Interviewer: How does a binder cover a helix whose greasy side chains sit among charged ones? That is the problem at this site on the UPF0102 protein F2658_03100, from Actinomycetota.

The target sequence is: MVTKIELGKNGESLIADYLIKKGYEILARNWRIKGGEIDLIALAPNGVIVFVEVKSRSSQAFGHPLEAITPEKQSRLIRLSLAWLLENKKWNHPYRIDCAAVLMSSPPEIDYRAGVI

The starting minibinder, of 65 residues, is: PNPPEPFKYTHLGRPQEVFLQKNGNSFLVFFRFKKDDYFFTHKSKAEAFSMAHKKVNEVIEEDNQ

Predicted structure:
Amino acid sequence: MVTKIELGKNGESLIADYLIKKGYEILARNWRIKGGEIDLIALAPNGVIVFVEVKSRSSQAFGHPLEAITPEKQSRLIRLSLAWLLENKKWNHPYRIDCAAVLMSSPPEIDYRAGVI
Amino acid sequence: PNPPEPFKYTHLGRPQEVFLQKNGNSFLVFFRFKKDDYFFTHKSKAEAFSMAHKKVNEVIEEDNQ
Repeated sequence: MVTKIELGKNGESLIADYLIKKGYEILARNWRIKGGEIDLIALAPNGVIVFVEVKSRSSQAFGHPLEAITPEKQSRLIRLSLAWLLENKKWNHPYRIDCAAVLMSSPPEIDYRAGVI
Repeated sequence: PNPPEPFKYTHLGRPQEVFLQKNGNSFLVFFRFKKDDYFFTHKSKAEAFSMAHKKVNEVIEEDNQ
């Protein structure tokens, strides 16, 4: 049974908290442009800019939450990341694209994978 | 991925900049003009640059009208 407090949190907030506890600084949440959106943008302790795709599930009814990234999705994530870097004049800055899956159970289960692209 | 590498040049007296990033066996060349982003991918570096430069010329010419 999920408590009322846990029902008020979403997967993105849980991943943001997870990263903060690991020493990351959150630079942006739900950054949106015409071509799509980025769920989380963070600065890692080592100075790398990290773009995070978050996937949430409320149950385990369907397969693995982190499936293989198709070439089309990989291309989209790369383009969105580069758009943010250009917008913020950080095109020559090291960056990484991560993926996080959250099973919204009690307690929530996080599967975080760095450098998936 | 590795950070993009910038390449600067001049077209019709206007400074331009495009960026190159190698993604596996392909090359991505991209640039921003005003608020729009343009991306070109090809297995040949020269072809990716050719496609990007053609688009740069087109957007500059349209902007000059």

Designer: Every structure and binding effect here is predicted by computation, not measured in a laboratory. Each design is compared with its parent, the best so far.

Interviewer: Binder Phe30, on strand 3, rests against target Leu82 and Leu86. Is serine in its place a gain-of-affinity substitution?

Designer: No, it reduces predicted affinity. No reliable pose emerges, probably because small, polar serine cannot cover those leucines.

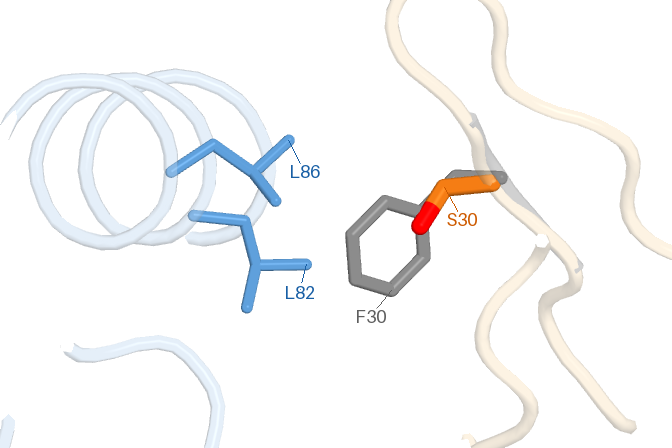
Serine (orange) in place of Phe30 (gray), laid onto the parent's pose, with target Leu82 and Leu86 (blue). Throughout, dashed lines are the polar contacts of just the one model drawn; the description keeps to bonds found in a majority of the models.

Interviewer: Binder Leu28 grazes target Ile78 and Leu82, while Phe39 lies against target Arg79 and Leu82. Should I prioritize glycine in place of Leu28 with leucine in place of Phe39?

Designer: No, predicted binding falls, and the binder's placement is uncertain. Both substitutions remove nonpolar surface, so either could be responsible.

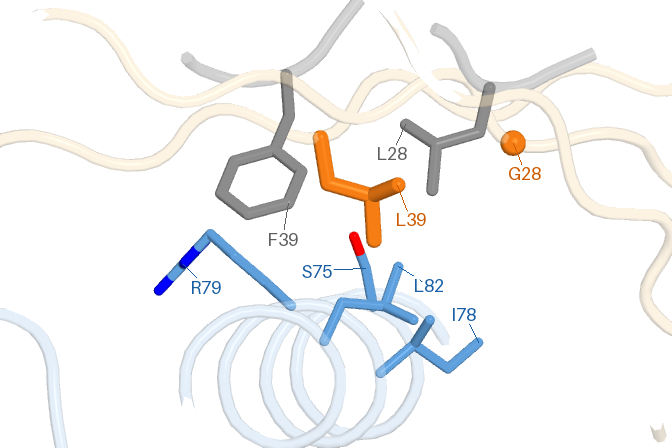
Glycine in place of Leu28 and leucine in place of Phe39, with target Ile78, Arg79 and Leu82.

Interviewer: Binder Gln21, on strand 2, hydrogen-bonds to target Tyr95. True or false: valine in its place changes binding very little.

Designer: True, as modelled. Valine meets target Leu82 instead, perhaps a fair exchange for the hydrogen bond. The parent keeps glutamine.

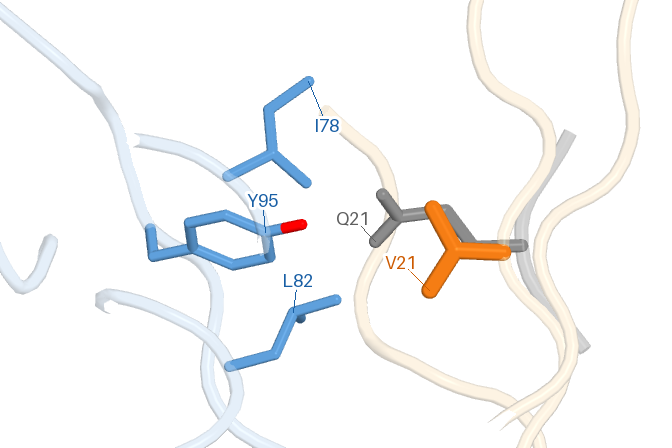
Valine in place of Gln21, with target Ile78, Leu82 and Tyr95.

Interviewer: Pro4, in a binder loop, touches target Leu82. Is the variant with isoleucine there predicted to bind more strongly?

Designer: Yes, it is predicted to bind far more strongly, and becomes the parent. Ile4 reaches both Leu82 and Trp91 of the target, suggesting that it fills this nonpolar patch better. Binder Leu28 and Asp37 also settle against target Leu82 and Ala83, respectively.

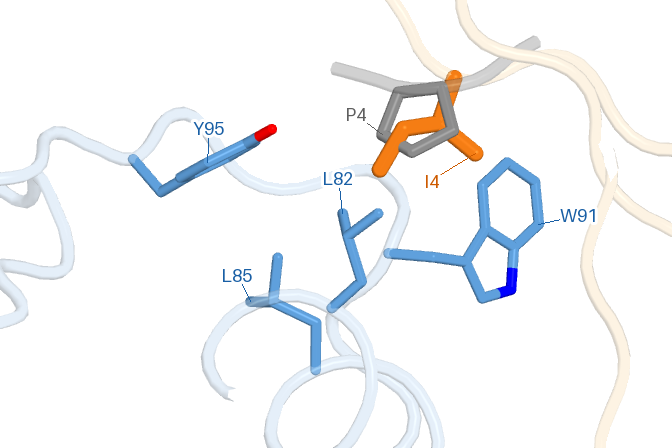
Isoleucine in place of Pro4, with target Leu82, Leu85 and Trp91.

Interviewer: Does leucine in place of Phe30, the ring over target Leu82 and Leu86, gain affinity?

Designer: No, computed affinity drops sharply, with no dependable pose. Hydrophobicity alone seems insufficient; the broad ring probably matters.

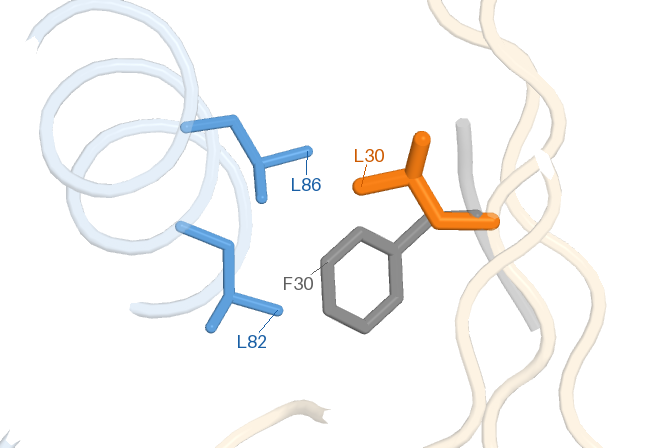
Leucine in place of Phe30, with target Leu82 and Leu86.

Interviewer: Binder Arg32 lies against target Leu86 and forms a salt bridge with Glu87; binder Asp36 has no lasting contact. Should I prioritize tyrosine in place of Arg32 with valine in place of Asp36?

Designer: No, expected binding falls steeply, and no clear pose emerges. Losing arginine's reach and charge may hurt, but the two effects cannot be separated.

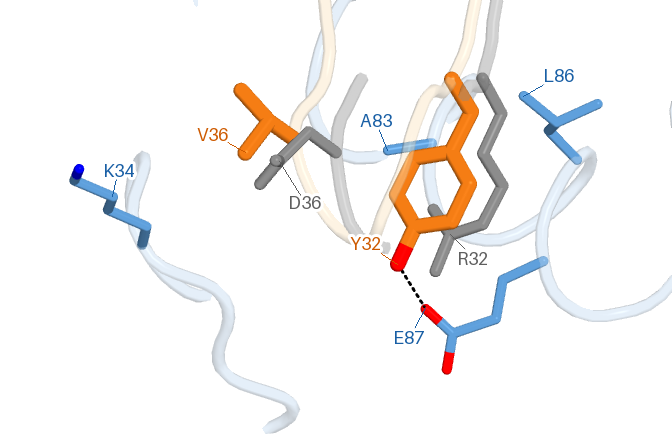
Tyrosine in place of Arg32 and valine in place of Asp36, with target Ala83, Leu86 and Glu87.

Interviewer: Binder Leu28 now rests on target Leu82, while Asp36 remains free. True or false: phenylalanine in place of Leu28 with glycine in place of Asp36 changes binding very little.

Designer: False; predicted binding deteriorates. Phe28 meets target Ile78 instead, and binder Asp37 leaves target Ala83. The ring may fit poorly, or glycine may loosen strand 4.

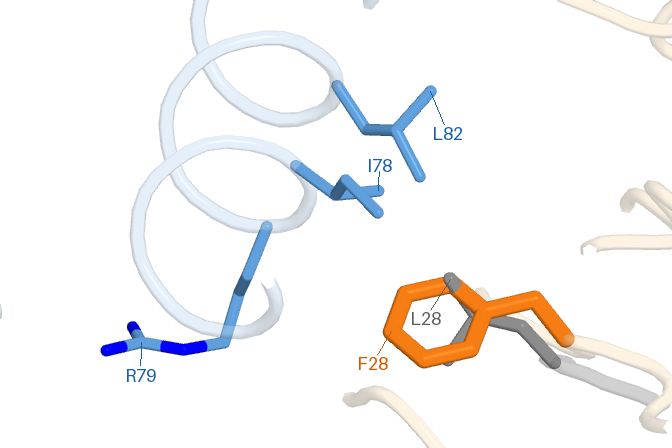
Phenylalanine in place of Leu28, with target Ile78, Arg79 and Leu82.

Interviewer: Is the variant with glutamate in place of Phe30, facing target Leu82 and Leu86, predicted to bind more strongly?

Designer: No, it is predicted to bind far more weakly, without a trustworthy pose. Burying a charge against leucines is probably costly.

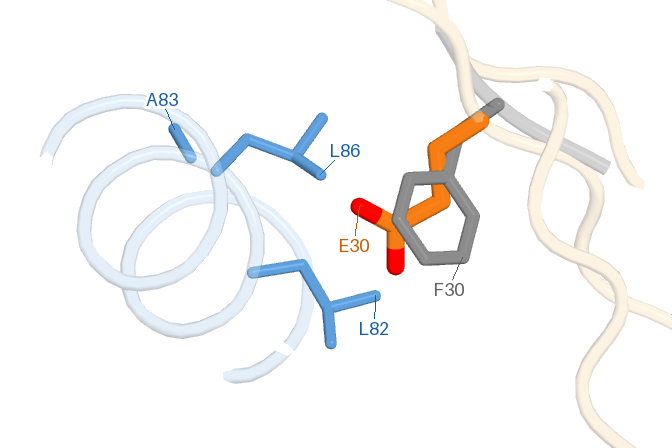
Glutamate in place of Phe30, laid onto the parent's pose, with target Leu82, Ala83 and Leu86.

Interviewer: Binder Pro15, on strand 2, and Thr41, on strand 4, make no consistent target contact. Does glutamate in place of each gain affinity?

Designer: Yes, modelled affinity improves, and both enter the parent. Glu41 only brushes target Ser75 and Glu15 finds no regular partner, so the contacts do not explain the gain.

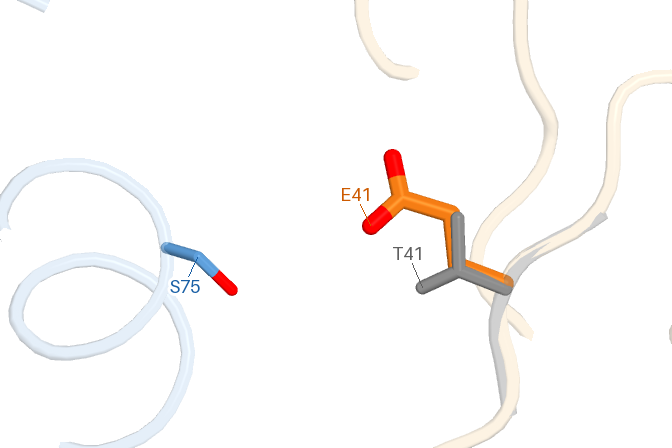
Glutamate in place of Thr41, with target Ser75.

Interviewer: Should I prioritize lysine in place of Phe39, which covers target Arg79 and Leu82 from strand 4?

Designer: No, predicted binding falls a long way, and the pose is unresolved. Lysine likely sacrifices the ring's packing while bringing positive charge near Arg79.

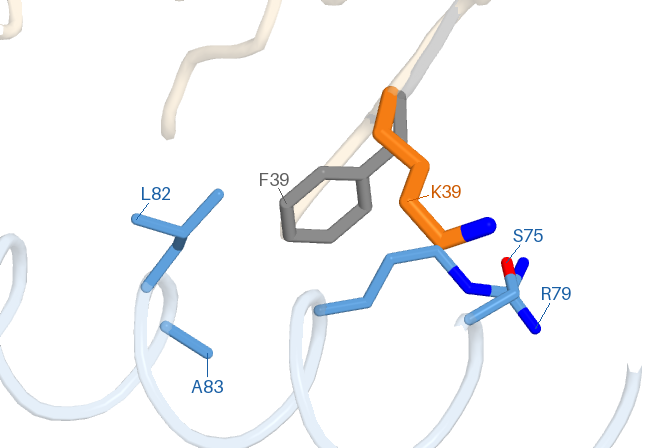
Lysine in place of Phe39, laid onto the parent's pose, with target Arg79 and Leu82.

Interviewer: Binder Ile4 spans target Leu82 and Trp91. True or false: threonine in its place changes binding very little.

Designer: False; computed binding deteriorates greatly. Thr4 keeps Trp91 but loses Leu82, and binder Arg32 slips off target Leu86. Threonine is branched too, but probably too short and polar.

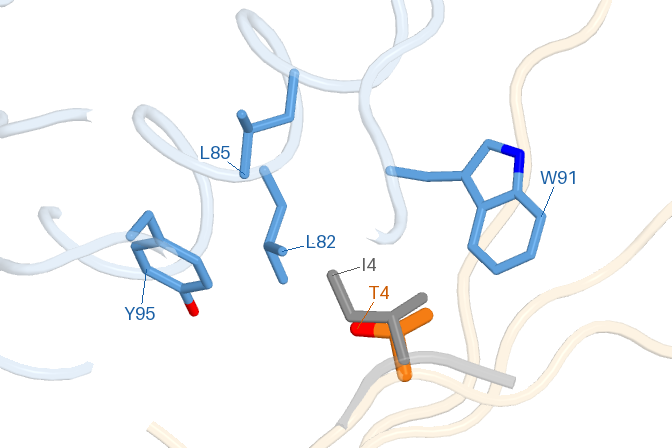
Threonine in place of Ile4, with target Leu82, Leu85 and Trp91.

Interviewer: Binder Glu41 skims target Ser75. Is the variant with threonine back in its place predicted to bind more strongly?

Designer: No, predicted binding is comparable, though threonine makes no stable contact. That points to Glu15 as the likelier source of the earlier gain. The parent keeps both glutamates.

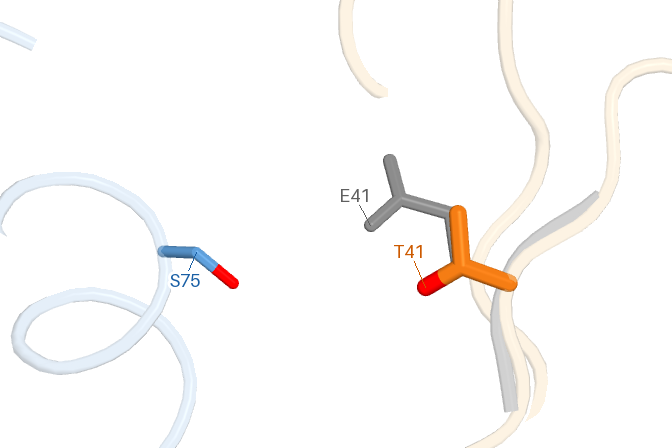
Threonine in place of Glu41, with target Ser75.

Interviewer: In this parent, binder Leu28 only grazes target Ile78 and Leu82. Is tyrosine in its place a gain-of-affinity substitution?

Designer: No, it greatly reduces expected affinity. Yet tyrosine sits against both residues, and binder Glu41 gains a hydrogen bond to target Ser75, although Asp37 loses target Ala83. The contacts explain little; the bulky polar ring may strain the fit.

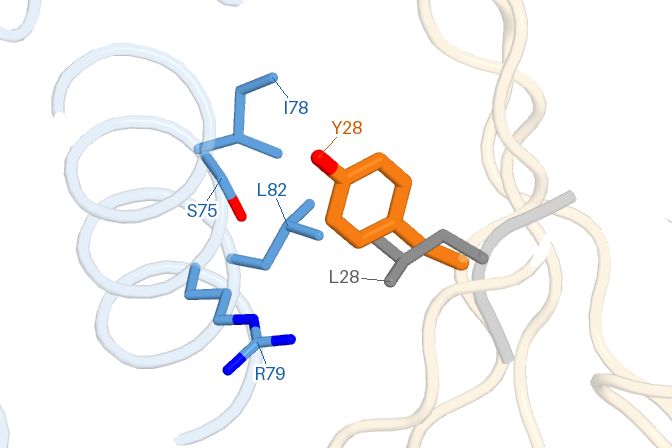
Tyrosine in place of Leu28, with target Ser75, Ile78 and Leu82.

Interviewer: Binder Phe19, on strand 2, nestles against target Leu86 and Trp91. Should I prioritize aspartate in its place?

Designer: No, modelled binding falls heavily, with no convincing pose. A short, charged side chain presumably cannot replace a ring among these nonpolar partners.

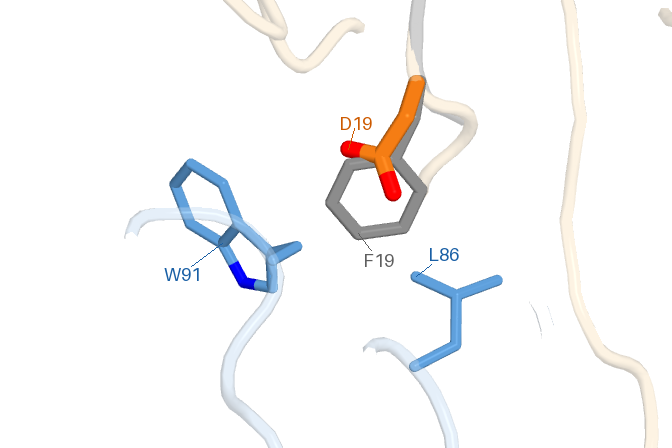
Aspartate in place of Phe19, laid onto the parent's pose, with target Leu86 and Trp91.

Interviewer: Binder Gln21 still hydrogen-bonds to target Tyr95. True or false: in the current parent, valine in its place changes binding very little.

Designer: True, by prediction. Valine lightly touches target Leu82 and Tyr95, and contacts gained and lost elsewhere may cancel. Glutamine stays.

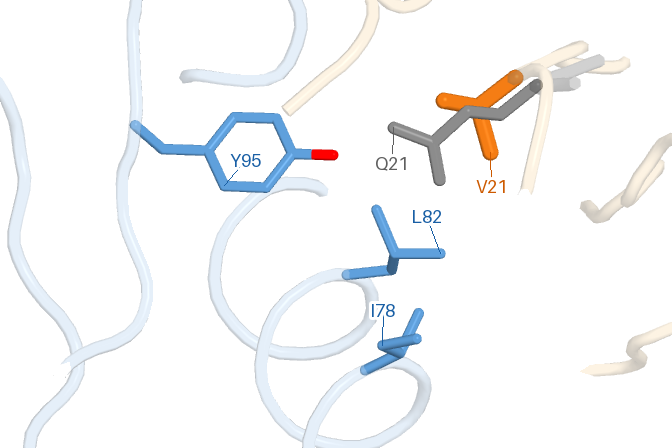
Valine in place of Gln21, with target Ile78, Leu82 and Tyr95.

Interviewer: Binder Arg32 meets target Leu86 and Glu87, and Phe39 meets target Arg79 and Leu82. Is the variant with asparagine in place of Arg32 and tryptophan in place of Phe39 predicted to bind more strongly?

Designer: No, its predicted binding is far weaker. Trp39 keeps the old partners and adds target Ala83, but Asn32 loses the salt bridge and merely brushes Leu86. Binder Asp37 now sits near target Glu87, so repulsion may contribute, though neither substitution is isolated.

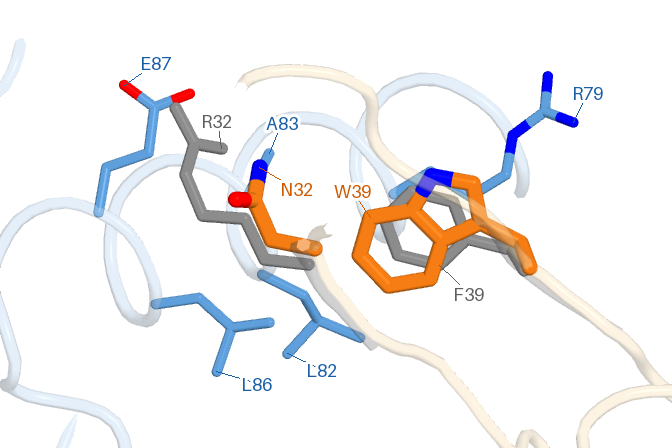
Asparagine in place of Arg32 and tryptophan in place of Phe39, with target Arg79, Leu82, Leu86 and Glu87.

Interviewer: Binder Asp37, on strand 4, touches target Ala83. Is isoleucine in its place a gain-of-affinity substitution?

Designer: Yes, predicted affinity improves, and it is kept. Ile37 covers target Ala83 and Leu86, while binder Arg32 gives up Leu86 and its salt bridge. Nonpolar packing here apparently outweighs those losses.

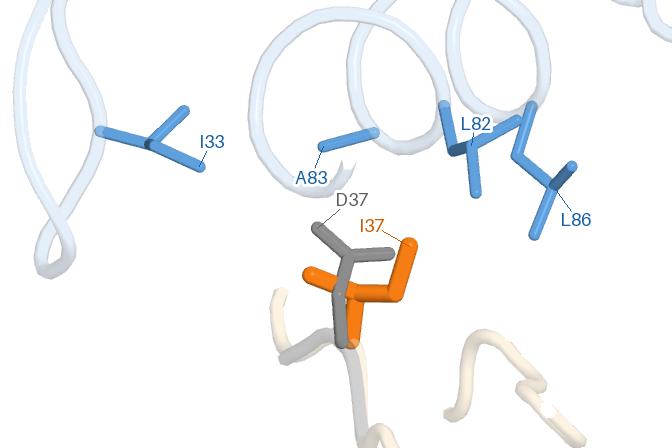
Isoleucine in place of Asp37, with target Leu82, Ala83 and Leu86.

Interviewer: Which design is best overall?

Designer: That one, with isoleucine in place of Pro4 and Asp37, and glutamate in place of Pro15 and Thr41. It is predicted to bind far better than the start, with a confidently modelled interface.

Its sequence is: PNPIEPFKYTHLGREQEVFLQKNGNSFLVFFRFKKDIYFFEHKSKAEAFSMAHKKVNEVIEEDNQ

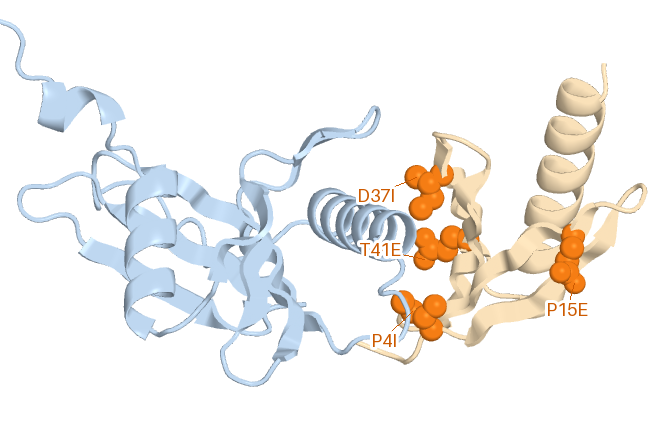
The final complex, with the target pale blue, the binder pale orange and side chains that differ from the start as orange spheres.

Interviewer: What does this target want from a binder?

Designer: The predictions favor nonpolar cover over target Leu82, Ala83, Leu86 and Trp91. On the binder, that means phenylalanine at positions 19, 30 and 39, and isoleucine at 4 and 37. Arg32, beside target Glu87, seems worth keeping, although it is never changed alone and its salt bridge appears dispensable. Position 21 accepts glutamine or valine, position 41 accepts threonine or glutamate, and Glu15 may help indirectly.

They argue against charges in place of those three rings, a smaller side chain at 30, threonine at 4, and aromatic rings in place of Leu28, where added contact can accompany weaker predicted binding.